The target is the glycerol operon regulatory protein from Nonomuraea.

Target sequence: MSHVQSVSKAACVLRTLAGTQRPLSVRELAGRTGIPRSTVHALCTTMCHEGLVEAEPGEGYRLGTLGRRLTPR

Starting nanobody, numbered sequentially along the chain: QVQLQESGGGLVQAGGSLRLSCAASGRISGNVIVGWFRQAPGKEREFVAAISWSSGRAKYVDSVKGRFTISRDNSKNTVYLEMNSLKPEDTAVYYCGAIEAAYYTDNWEEGFKYWGQGTQVTVSS

Predicted starting complex, target first:
């Protein structure tokens, strides 16, 4: 099996963030993606370290600098 | 593993200004949020302002919006709280703390840790 679930789940989170104009909390991301909250936490932690997402205090996550460069307009 | 040290407090007249500093020693990762809290005698510690280390985006409690500005200087590993138009009700011990963004929830303010010793701000009327 060549499918890597964590990459697919990360992509799902990124697409969800790209489709919104505001930051989304881990709870909102889990609800919209169907990914468990603990998994969303882990994905966002890694993607934040990589620049794909960034945290907004009190609000949640949005696309980071790298994430914005990689997503089509 | 990060240690935080507050400085810049003091006594100031109402309407005056102060700049607080929160210097970090040790490693600050890009997913850390640094925040300022304050505690007046006999009261619970309350949130004042926070800033994302990586993005520089900030959040403020409503009572300080327009008067306080939080900023960071990555080269000095330091977060600043510029306090203007100070009022006697701003009198408190100000603490700086940090939270990893991965634990970002509705009650995120309770996850802050690495507190310093605090710096006293006293605003006389």

All structures and rankings here were computed, so they reflect predicted interfaces and not measured affinities.

The first trial, S52D in the nanobody's CDR2, ranked worse than the starting sequence. Neither could be placed reliably on the target, so there were no contacts to explain the difference, and the serine stayed.

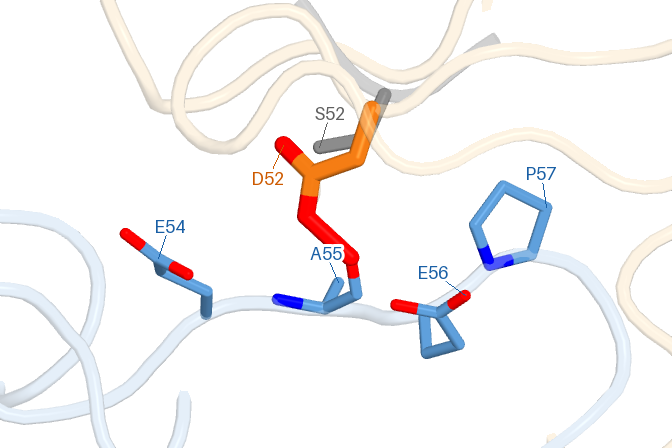
S52D near target E54, A55, E56 and P57, with the old side chain in gray, the new one in orange and target residues in blue. The close-ups each come from a single predicted structure, whose polar contacts are dashed; the text follows the consensus of the predictions, so the two can differ.

E109L in CDR3 left the ranking about where it was. The leucine replaced a charged side chain with a hydrophobic one but found no consistent partner on the target, and it was not kept.

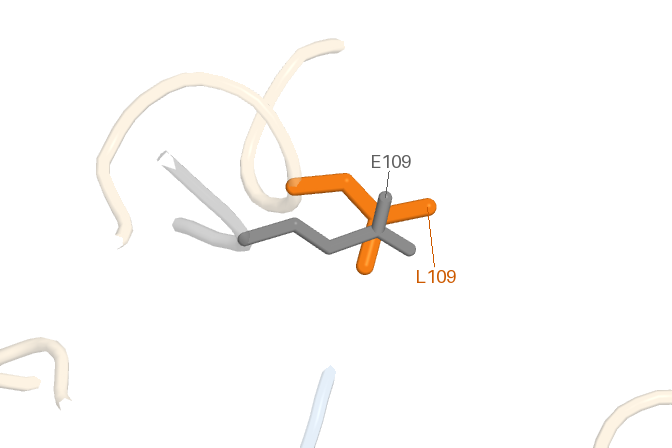
E109L, with no target residue close enough to draw.

S29H in CDR1 also made little difference. The binding position remained uncertain with the larger imidazole side chain, and the starting sequence remained the parent sequence.

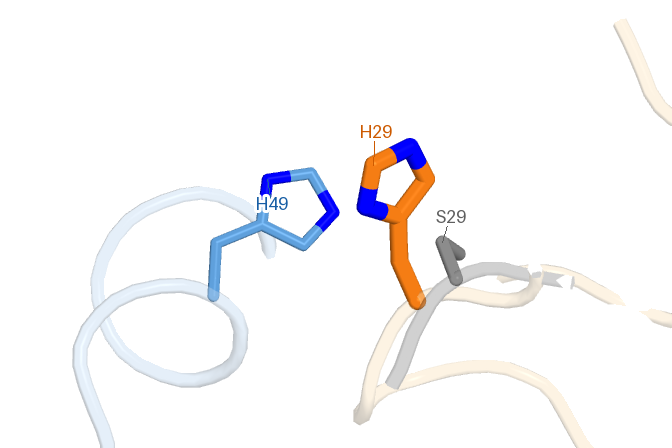
S29H near target H49.

Y104F in CDR3 ranked about the same too. With neither version docked convincingly, removing the hydroxyl revealed little about its role, and the tyrosine was retained.

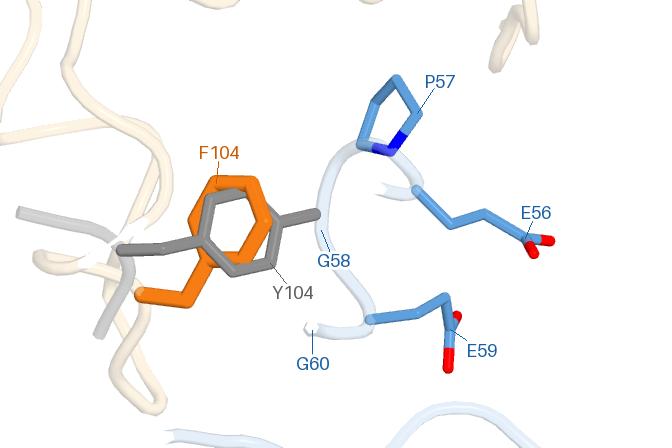
Y104F beside target residues E56 through G60.

R57H+A101V ranked better and became the parent sequence. A defined interface now appeared. In CDR2, H57 hydrogen-bonded to target E56 and lay against both E56 and R62, while in CDR3, V101 rested on the target's helical residues T45, C48 and H49. Histidine may suit a spot shared by an acid and a base better than a positively charged arginine does, and valine offers more nonpolar surface than alanine. This trial alone could not divide the credit between them.

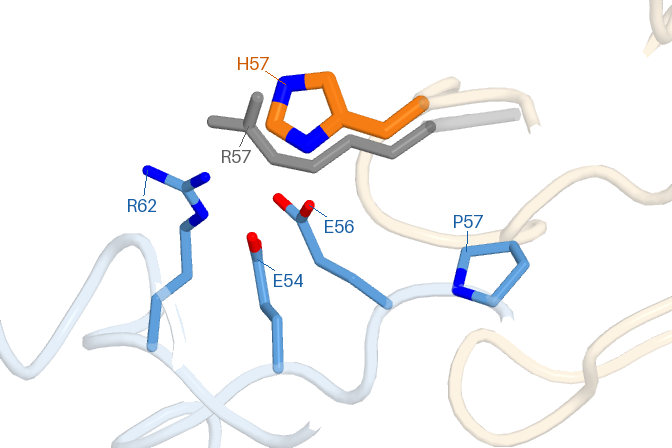
R57H among target E54, E56, P57 and R62.

S55Y in CDR2 ranked far worse and was dropped. The serine had only grazed target E54, yet with tyrosine the model could no longer settle on a binding position. A large ring probably did not fit so close to the target's strand.

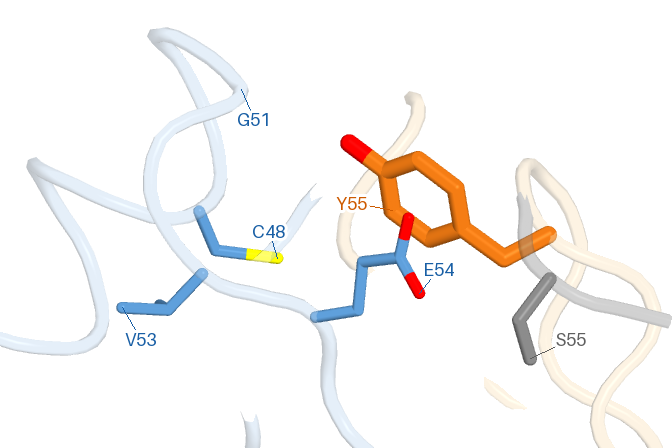
S55Y near target C48, G51, V53 and E54.

A50I+I51L, also in CDR2, fell far below the parent sequence. The nanobody's A50 had sat against target P57, with I51 just brushing the same proline, and the docking became unreliable once both were replaced. Isoleucine may have crowded a space suited to a methyl group, though the change at 51 could also have been responsible.

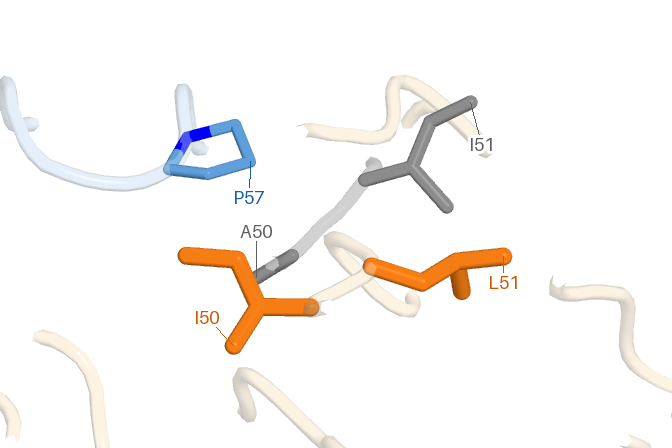
A50I+I51L beside target P57.

Y103H in CDR3 ranked better and was carried forward. Neither side chain made lasting contact with the target, but the neighboring Y104 gained a contact with target E56. The smaller ring may have helped indirectly by letting the loop settle differently.

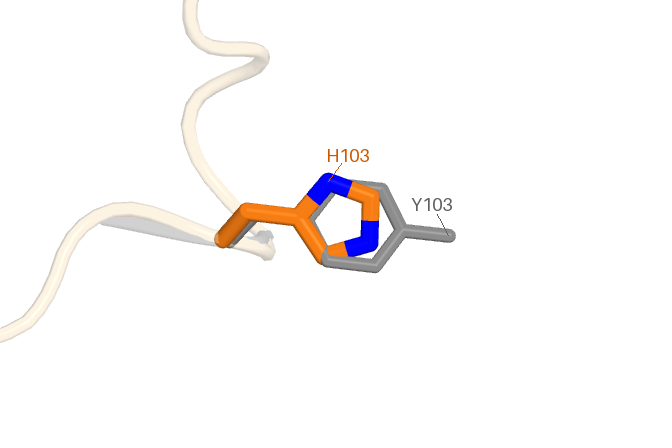
Y103H, with no target residue within drawing range.

The next trial, W108F in CDR3, ranked worse. Phenylalanine still covered target P57 and G58, as tryptophan had, but the surrounding contacts changed. The nanobody's N31 gained contacts with target T45 and Y61, and its S55 bonded to the backbone of target A55. Meanwhile, its A50, H57 and K59 lost their packing against target P57, R62 and G58, respectively. The broader indole may have been needed to hold CDR2 in place, and it was kept.

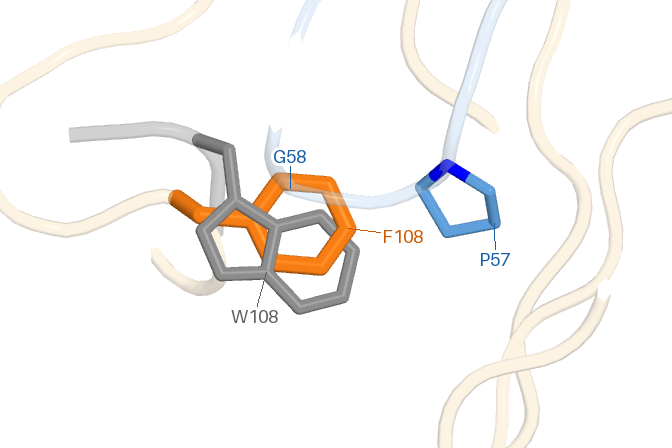
W108F at target P57 and G58, with the old binder laid onto the new pose.

D106Y in CDR3 ranked far worse. The aspartate had touched target V26 and hydrogen-bonded to the backbone of V26 and R27, whereas tyrosine made no stable contact. The nanobody's V101 also moved off target C48 toward A55, G60 and Y61, and its A50 and K59 lost contacts. A compact carboxylate is well suited to accepting bonds from backbone NH groups, so the rejected substitution probably removed an anchor.

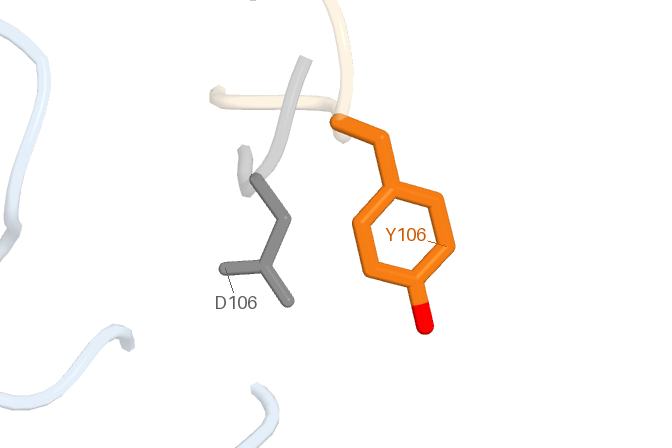
D106Y, with the old binder laid onto the new pose and no target residue near enough to show.

Y104F, tried again in the current parent sequence, ranked far worse. By now Y104 lay against target A55, E56, G60 and Y61, hydrogen-bonded to the backbone of E56, E59 and G60, and used its own backbone to bond to H41. Phenylalanine kept none of those bonds and rested against target G58, E59 and G60 in a shifted complex. New contacts from the nanobody's N31 to target T45 and Y61 came with losses across CDR2. The hydroxyl, which had seemed dispensable without a defined interface, now appeared to fix the ring in position.

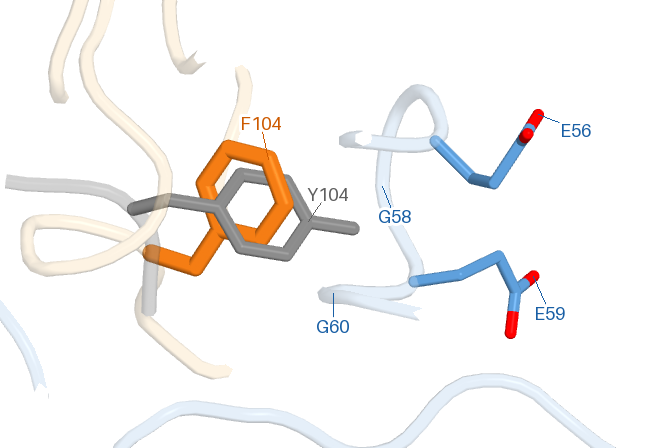
Y104F near target E56, G58, E59 and G60, with the old binder laid onto the new pose.

Reversing an earlier substitution with V101A gave a far worse ranking. Valine had been in contact with target C48, and with alanine the predicted docking became uncertain even though the nanobody still carried H57. This isolated a contribution from V101, most likely through its branched side chain filling space against the helix.

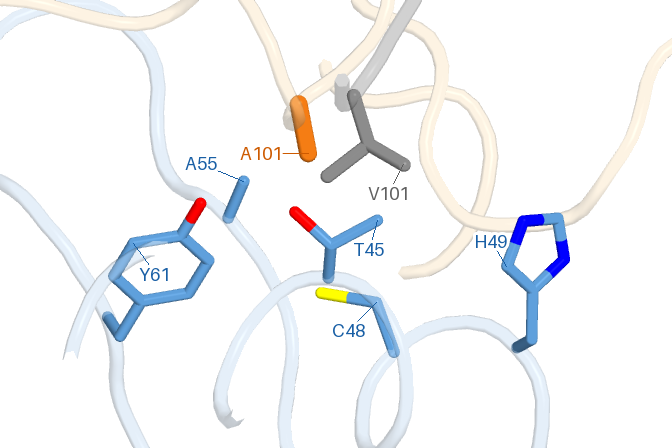
V101A near target T45, C48, H49, A55 and Y61.

Y104W also ranked far worse, and no reliable complex replaced the tyrosine's network around target A55 through Y61. Tryptophan is aromatic and can donate a hydrogen bond, but it is wider and carries its donor in a different place. Together with the phenylalanine result, this suggested that the site needed both the size of tyrosine and its terminal hydroxyl.

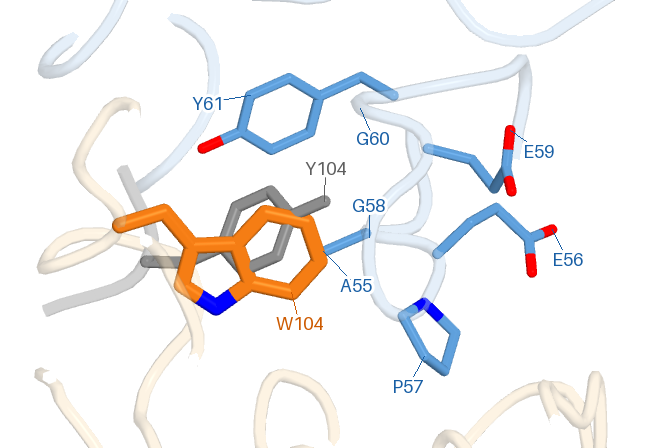
Y104W beside target A55 through Y61, with the variant laid onto the earlier design's pose.

N31E in CDR1 dropped far below the parent sequence. Asparagine had touched target C48 and H49 and hydrogen-bonded to H49, while the glutamate variant had no dependable placement. A longer, negatively charged side chain may have been hard to accommodate at that helix.

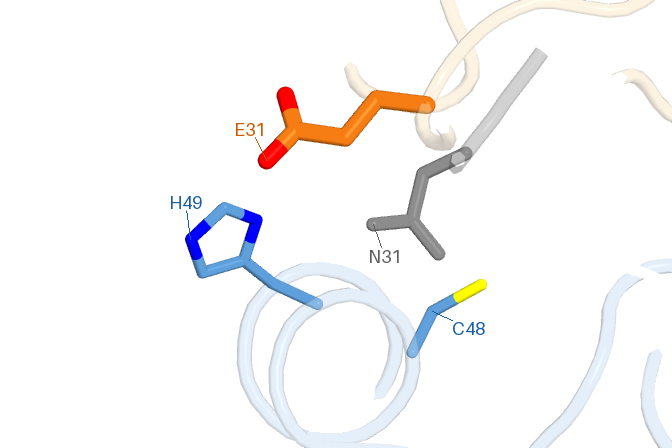
N31E near target C48 and H49.

V34I, at the end of CDR1, ranked better and joined the parent sequence. Neither residue touched the target consistently, so the contacts did not explain the gain. The extra carbon may have improved packing within the nanobody.

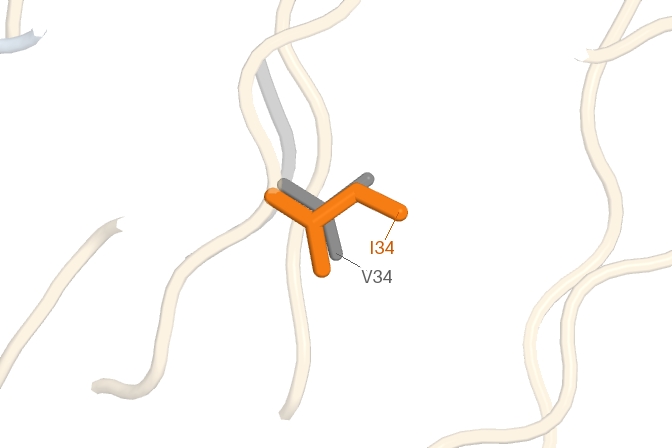
V34I, with no target residue close enough to appear.

Y104R ranked far worse, and the binding position again became unclear. Arginine offers hydrogen-bond donors and a charge that might seem to complement target E56 and E59. Tyrosine, however, had bonded to the backbone of those residues, and a flexible chain probably could not reproduce its rigid ring and well-placed hydroxyl.

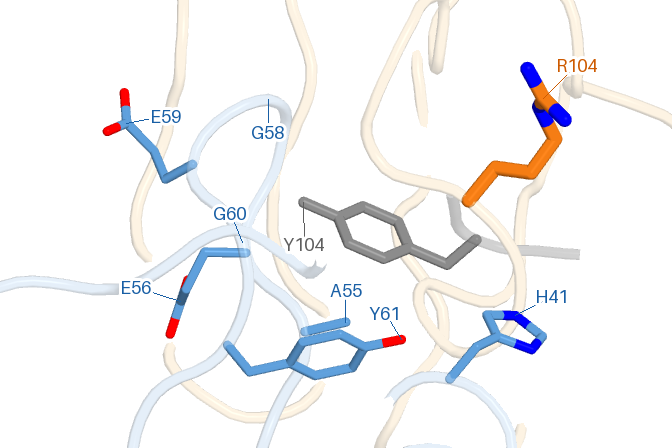
Y104R near target H41, A55, E56 and G58 through Y61, with the variant laid onto the earlier design's pose.

A50W+S52L in CDR2 was far worse as well, with no trustworthy docking. The nanobody's A50 had met target P57, and S52 had lightly skimmed target A55, E56 and P57. Both replacements added bulk where the strand ran close, which suggested crowding, although neither could be blamed individually.

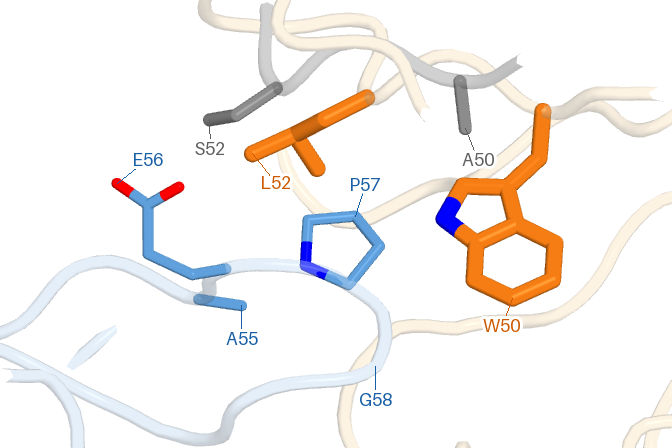
A50W+S52L facing target A55 through G58.

N31L ranked better, giving a new parent sequence. Leucine gave up the asparagine's contact with target C48 and its hydrogen bond to H49, and made no persistent contact itself. Elsewhere, the nanobody's V32 took over from I33 against target A55, and S52 gained a hydrogen bond to that residue's backbone. Its K59 lost a contact with target G58 and a salt bridge to E59. The gain may have come from this rearrangement. Since the H49 bond proved expendable, its loss alone was unlikely to explain the earlier glutamate result.

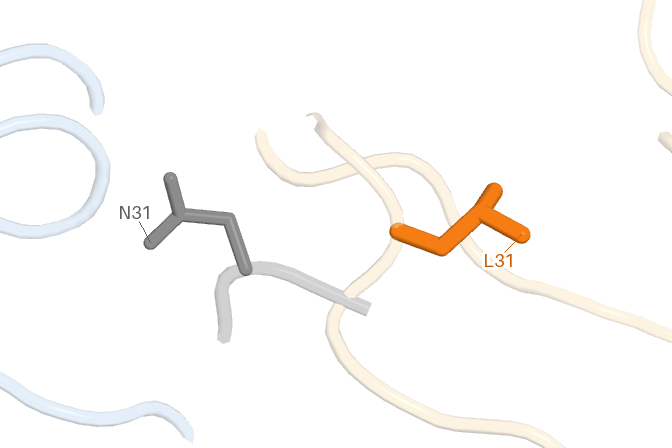
N31L, with the old binder laid onto the new pose and no target residue close enough to draw.

W108Y ranked far worse and was discarded. Tyrosine still lay over target P57 and G58, and the nanobody's I33 and Y104 even gained contacts with target E56, so the contacts did not account for the drop. As with phenylalanine, a single ring seemed a poor replacement for the broad indole.

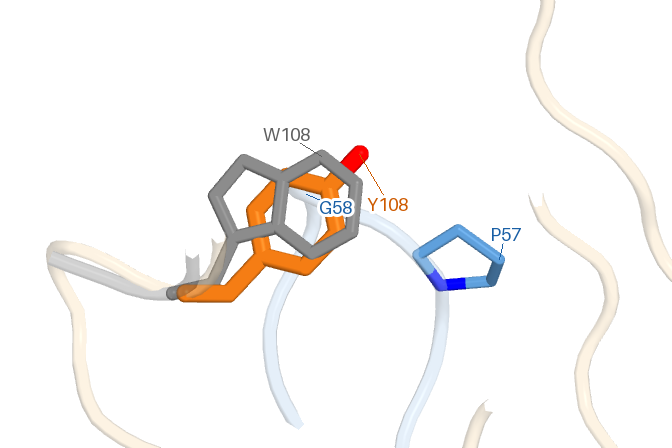
W108Y at target P57 and G58.

The best design carried N31L+V34I+R57H+A101V+Y103H. It ranked far better than the start and had a confidently predicted interface.

Final sequence: QVQLQESGGGLVQAGGSLRLSCAASGRISGLVIIGWFRQAPGKEREFVAAISWSSGHAKYVDSVKGRFTISRDNSKNTVYLEMNSLKPEDTAVYYCGAIEVAHYTDNWEEGFKYWGQGTQVTVSS

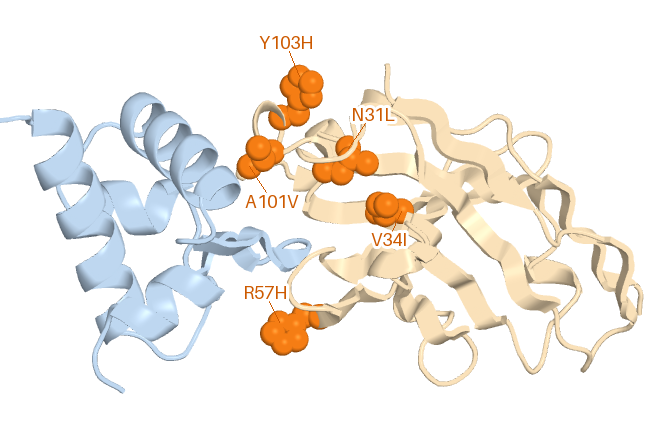
The final complex, with the target in pale blue, the nanobody in pale orange and side chains that differ from the start as orange spheres.

Against this target, the predictions favor a binder whose CDR3 combines close packing with hydrogen bonds to the target's backbone. They favor tyrosine at 104, lying against target A55, G60 and Y61 and bonding to the backbone of E56 and G60, and aspartate at 106 for the backbone of target V26 and R27. Valine at 101 covers target T45, C48 and H49, tryptophan at 108 covers P57 and G58, and the nanobody's own backbone at 102 and 104 bonds to target H41.

In CDR2, the predictions favor small residues along the target's strand: alanine at 50 against P57, serine at 52 bonding to the backbone of A55, and serine at 55 bonding to E56. Histidine at 57 meets target E56 and R62, though its benefit was never tested alone. Leucine at 31, isoleucine at 34 and histidine at 103 are favored without steady contacts of their own. The changes to avoid, by these predictions, are added bulk in the small CDR2 positions, glutamate at 31, alanine at 101, tyrosine at 106, a smaller ring at 108, and phenylalanine, tryptophan or arginine at 104.